# Substitutions at the interface of a minibinder and a transmembrane protein

The binder covered a target surface formed by several strands, an adjacent helix and nearby loops. Nonpolar side chains lined the strands and helix, with charged and polar residues around them. The target was a transmembrane protein, possibly a single domain of it, and the binder was a helical miniprotein of 66 residues.

Target sequence: MFNSAASTATLLLTAAALLACTPAYDWRTIQNNDDAYEVTFPAKPRSDARDIDVAGKPMRMKMQMAEAGDAVFAVGTVDLPDDDPATQRAALDFLQQGLARNLNAAPAAHPVDIDVAAGGRLSGTEISVRGTSGTSGTGADGQKSQARQIRARFIAKGTHAYQIAIVSTKVPPPDQIDQFFSSFKLF

Starting binder sequence: NDDDDVDFLLSKYSKQFLVFLLFFPDAFYAEIKKEFKKKNDDDDDDEEKFNKMMDAMLDKILKLLQ

Each reported effect came from a computed assessment of a predicted structure, and nothing was measured. Each variant was made from the best design so far and compared with it.

## Helix 2 and its neighbors

For L22Y, the model expected binding to fall. Binder L22 had only grazed target V72 and V167, and with tyrosine the binder could not be placed reliably. The larger ring may have lacked room, but the contacts did not establish a cause.

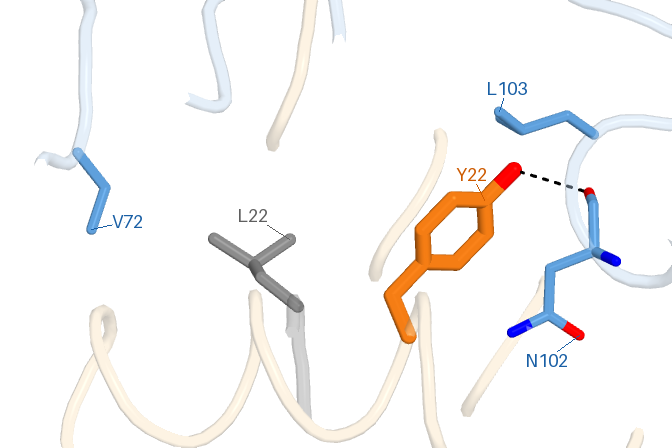
L22Y with target V72, N102 and L103, showing the old side chain in gray, the new one in orange and target residues in blue. In every panel, a dashed line is a polar contact in that particular model; the text follows the consensus of the predictions, so the two can differ.

With D26L, F28M and D55G together, predicted binding deteriorated sharply, and no dependable pose emerged. Binder D26 and D55 had formed salt bridges with target R101 and R148, respectively, while F28 had lain against target R50 and I52. Two charges and an aromatic ring were removed at once, so the loss could not be assigned to one substitution.

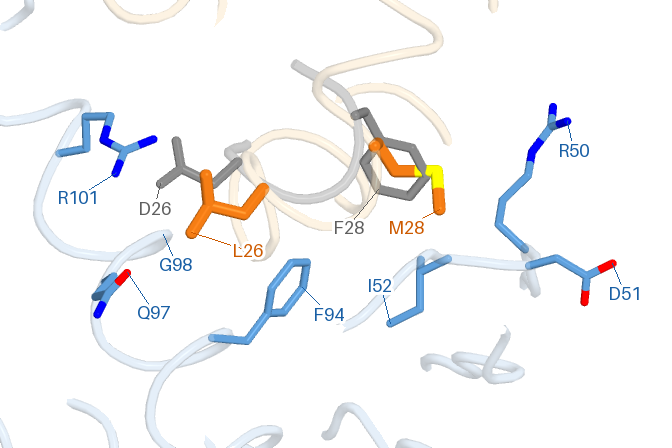
D26L and F28M with target R50, I52 and R101.

For the F23E variant, predicted affinity declined steeply. Binder F23 had sat among target M63, V72, A74, A165 and V167, with a backbone hydrogen bond to Q163. The variant's placement was uncertain, probably because burying a carboxylate in so nonpolar a pocket is costly.

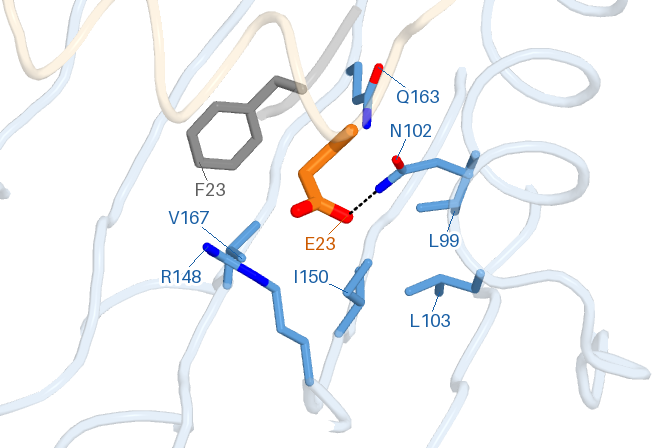
F23E with target L99, Q163 and V167.

With D26Q, A27F and L62R in place, the binder was predicted to fall far short of the starting design, and its position was unresolved. Besides removing the charge that paired with target R101, the variant put a large ring where alanine had fitted against target I52 and F94. It also put a positive charge where leucine had met target R148 and V167. Crowding and repulsion were both plausible, but neither was isolated.

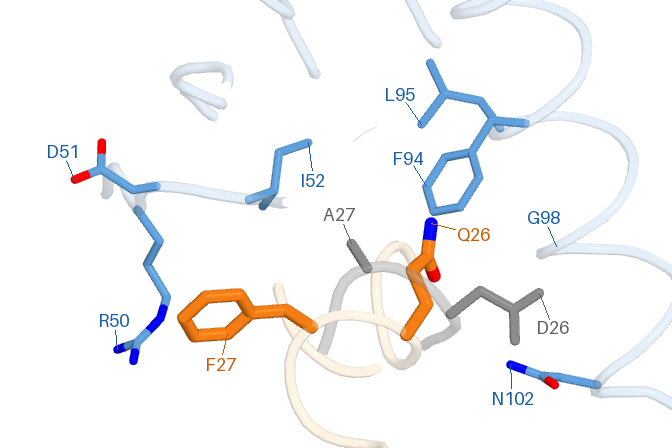
A27F and D26Q laid onto the earlier design's pose, with target I52, F94 and G98.

For F20W, the model expected binding to rise. Tryptophan kept the phenylalanine's contacts with target D48, A49, R50, M61 and M63, reached K62, and added a hydrogen bond to D48. The indole offers a broader face and an NH donor, which likely suited this partly polar patch. F20W was carried forward.

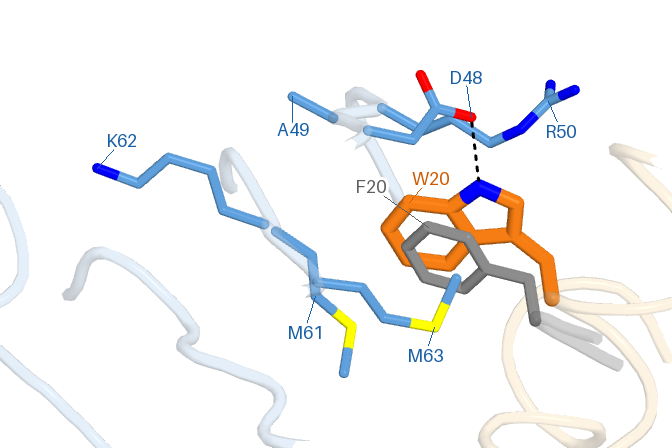
F20W with target D48, R50, M61, K62 and M63.

## The C-terminal end and the central contacts

Q66D followed, and relative to the best design so far, predicted binding deteriorated greatly. The binder's terminal glutamine had rested against target D70. Aspartate brought a negative charge close to that carboxylate, making repulsion the likely cause.

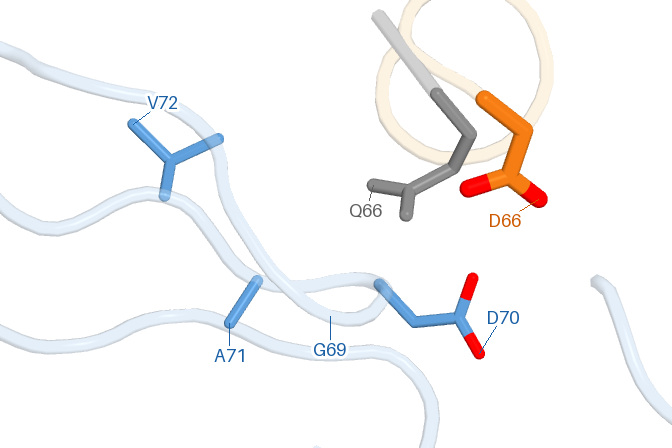
Q66D with target G69, D70, A71 and V72.

For the variant combining W20L, P25T and F28W, computed affinity dropped sharply, with no trustworthy pose. Leucine could not reproduce the tryptophan's hydrogen bond to target D48. The variant also replaced the proline touching target N102 and enlarged the ring against target R50 and I52. Any of these could have contributed.

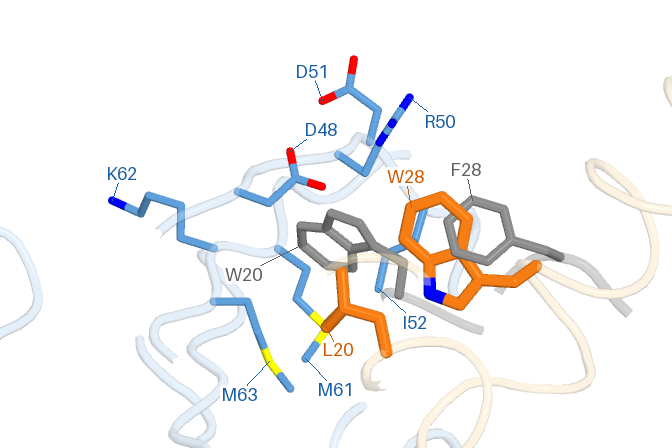
W20L and F28W with target D48, R50, I52 and M63.

## Helix 4 and the target loop

With L58H in place, the binder was predicted to underperform the best design so far. Histidine formed a hydrogen bond to target R148 but gave up the leucine's contact with N102. Binder D55 also lost its backbone hydrogen bond to R148, and binder L62 lost contact with target S168. The new bond, even with another from binder Q16 to the backbone of target S47, apparently did not compensate.

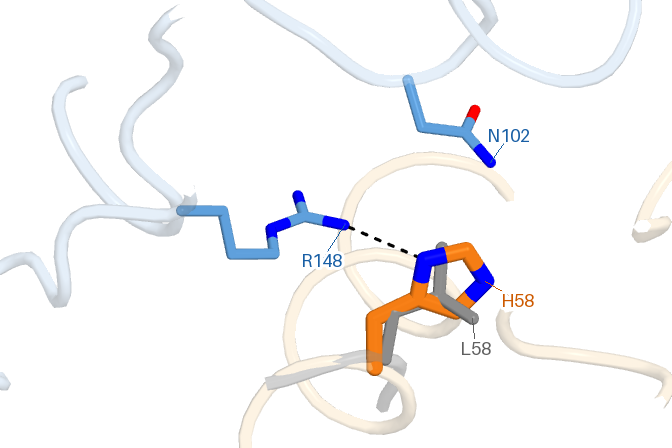
L58H with target N102 and R148.

For D59K, the model expected binding to fall. Binder D59 had formed a salt bridge with target R148 and a hydrogen bond to S133. Lysine kept neither and touched only target Q146, while binder D55 again lost its backbone hydrogen bond to R148. Reversing the charge beside an arginine probably loosened this region.

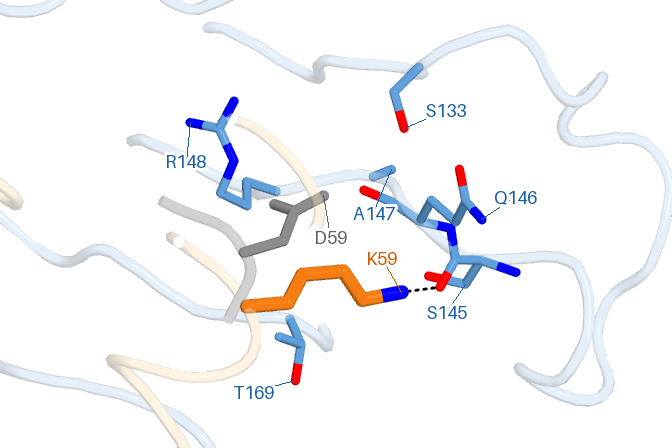
D59K with target S133, Q146 and R148.

## The charged rim

With V19R, predicted binding improved on the best design so far. Valine had contacted target M63 and M65. Arginine kept the M65 contact, lay against target R46 and formed a salt bridge with E67. Its long chain could cover methionine while delivering a charge to glutamate, which seemingly outweighed the nearby positive charge of R46. V19R was retained alongside F20W.

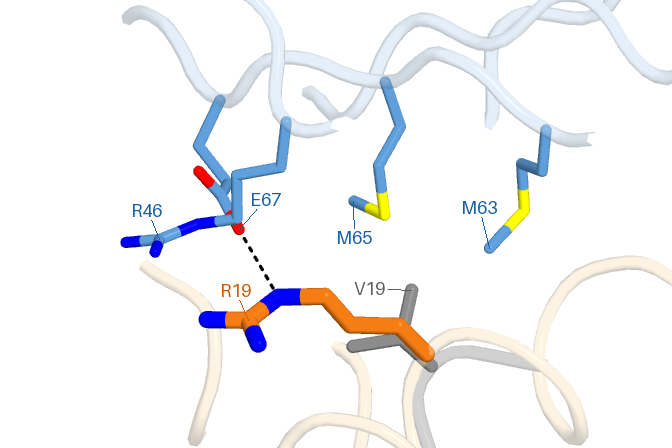
V19R with target R46, M63, M65 and E67.

For the D26T variant, predicted affinity held roughly steady. Threonine still touched target F94 but lost the aspartate's contact with G98 and its salt bridge with R101. That ion pair therefore appeared dispensable, perhaps because water competes for charges at a rim. D26 was kept.

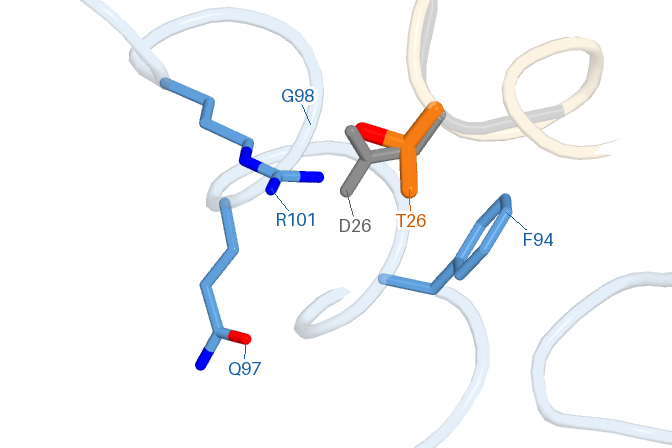
D26T with target F94, G98 and R101.

With Q16R, D55I and L58A together, the binder was predicted to trail the best design so far. Position 16 exchanged a hydrogen bond with target D48 for a salt bridge. Position 55 lost its salt bridge with target R148, although it kept the backbone hydrogen bond and touched N102. Alanine at 58 scarcely reached N102 and R148, where leucine had nestled. Lost packing was one possible explanation, but the effects could not be separated.

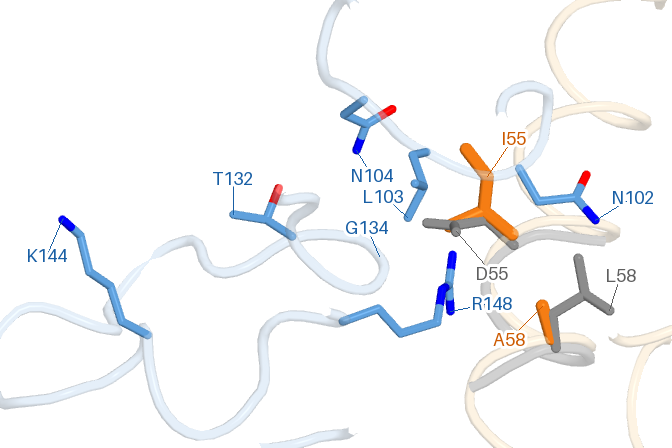
D55I and L58A with target N102, L103 and R148.

## The nonpolar pocket and the terminal residue

For F23L, N51Q and Q66L together, the model expected binding to rise. Leucine at 23 contacted target M65 and A74 and kept the backbone hydrogen bond to Q163, although it reached less of the pocket than phenylalanine had. Glutamine at 51 brushed target R101 and N102, where asparagine had made no steady contact. Leucine at 66 traded a hydrogen bond to the backbone of target D70 for packing along E67, D70 and A71. Elsewhere, binder D59 gained a hydrogen bond to the backbone of target R148. No substitution could be credited individually, and all three were carried forward.

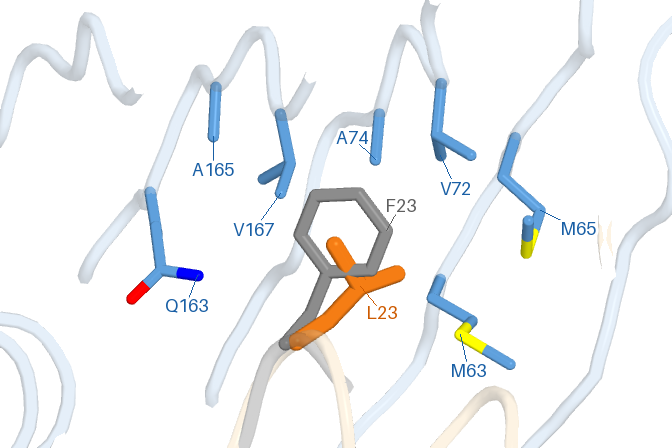
F23L with target M63, M65, A74 and Q163.

With P25G, L58I and L66Q, predicted binding deteriorated markedly. Proline had rested on target G98, whereas glycine only skimmed N102. Isoleucine at 58 still met target R148, and glutamine at 66 exchanged the leucine's packing for a hydrogen bond to target T169. Binder L23 lost target M65, and binder D59 lost its bond to the R148 backbone. New backbone hydrogen bonds from binder L21 and L22 to target N102 suggested a shifted fit, although its source was not isolated.

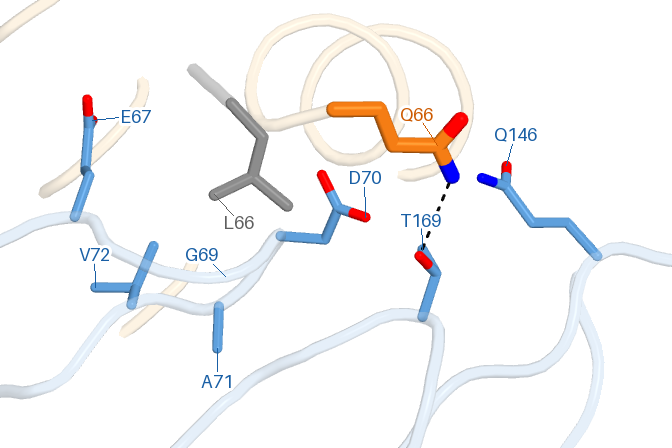
L66Q with target E67, D70, A71 and T169.

## The face against the target helix

For the D55I variant, computed affinity remained about level. Isoleucine gave up both the salt bridge and the backbone hydrogen bond to target R148, but spread across N102, L103 and N104. Added packing may have offset those losses. This suggested that Q16R or L58A accounted for the earlier decline, although the background had since changed. D55 was kept.

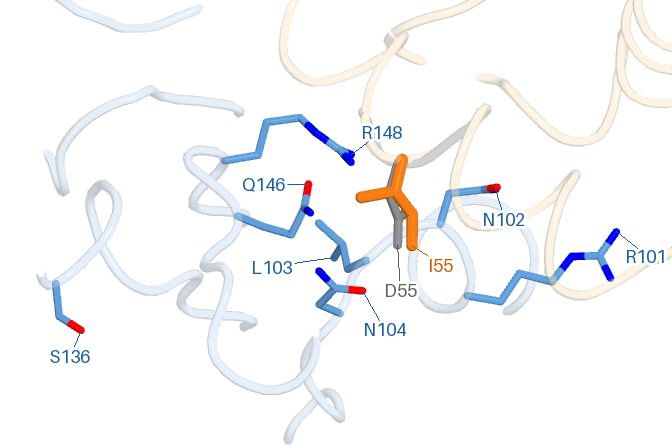
D55I with target N102, L103, N104 and R148.

With M54L in place, the binder was predicted to roughly match the best design so far. Methionine had made only marginal contact with target N102, and leucine made no consistent target contact, so the position appeared peripheral. The substitution was not adopted.

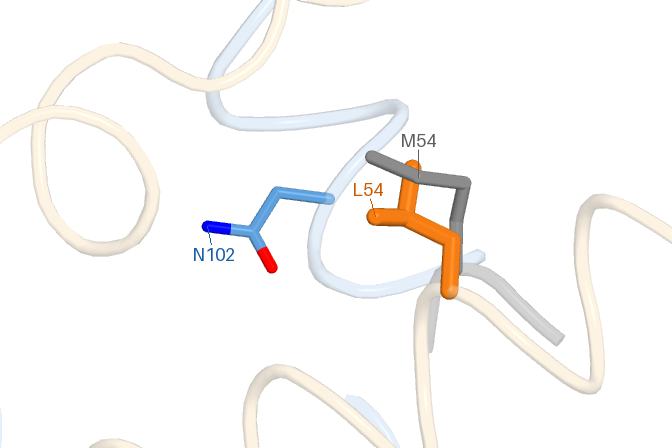
M54L with target N102.

For P25K, the model expected binding to fall steeply. Lysine formed a hydrogen bond to target N102 but lost the proline's contact with G98 and placed a positive charge near R101. Binder D26 lost its packing against target F94 and G98, and binder Y29 lost contact with R101. Repulsion may have contributed, as may the loss of proline's rigidity at the start of helix 3, which would fit the declines in the variants containing P25T and P25G.

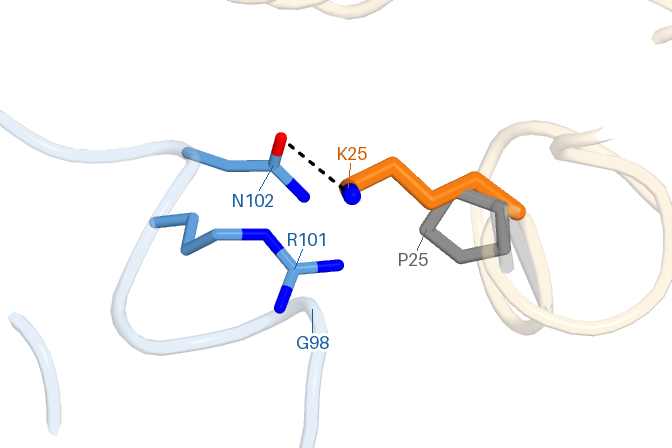
P25K with target G98, R101 and N102.

## Interface preferences

The best design overall carried V19R, F20W, F23L, N51Q and Q66L. It was predicted to bind far better than the starting design, with a confidently modelled interface.

Final binder sequence: NDDDDVDFLLSKYSKQFLRWLLLFPDAFYAEIKKEFKKKNDDDDDDEEKFQKMMDAMLDKILKLLL

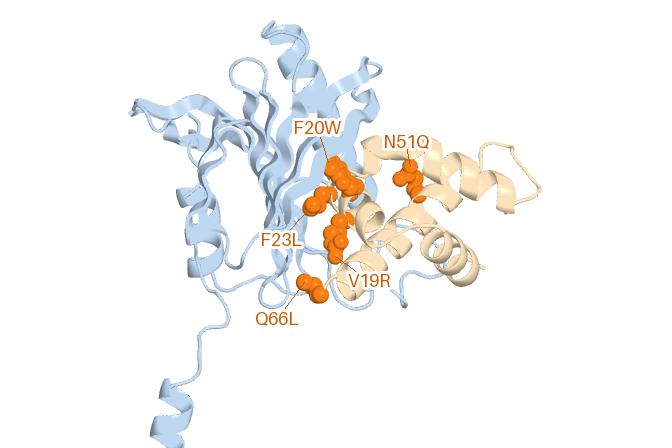
The final complex, with the target in pale blue, the binder in pale orange and side chains that differ from the start as orange spheres.

The predictions favored a nonpolar center with selected polar contacts around it. Binder position 20 preferred tryptophan, which covered target M61 and M63 while hydrogen-bonding to D48. Position 23 accommodated phenylalanine or leucine, beside F24, which contacted target M61, M63 and L95 but was never varied. Arginine was favored at 19, although its salt bridge with target E67 was absent from the final model.

Along binder helices 3 and 4, the predictions favored keeping proline at 25, leucine at 58 and aspartate at 59, the last two against target R148. Binder A27, F28 and L62 also carried contacts, but were changed only in combinations. Positions 26, 54 and 55 tolerated threonine, leucine and isoleucine, respectively, and the best design had leucine at 66.

The predictions argued against tyrosine at binder position 22, histidine at 58, a buried acid at 23, an acid at 66 beside target D70, and lysine at 25 or 59 near the target's arginines. An added hydrogen bond was not enough to improve predicted binding when neighboring contacts were lost.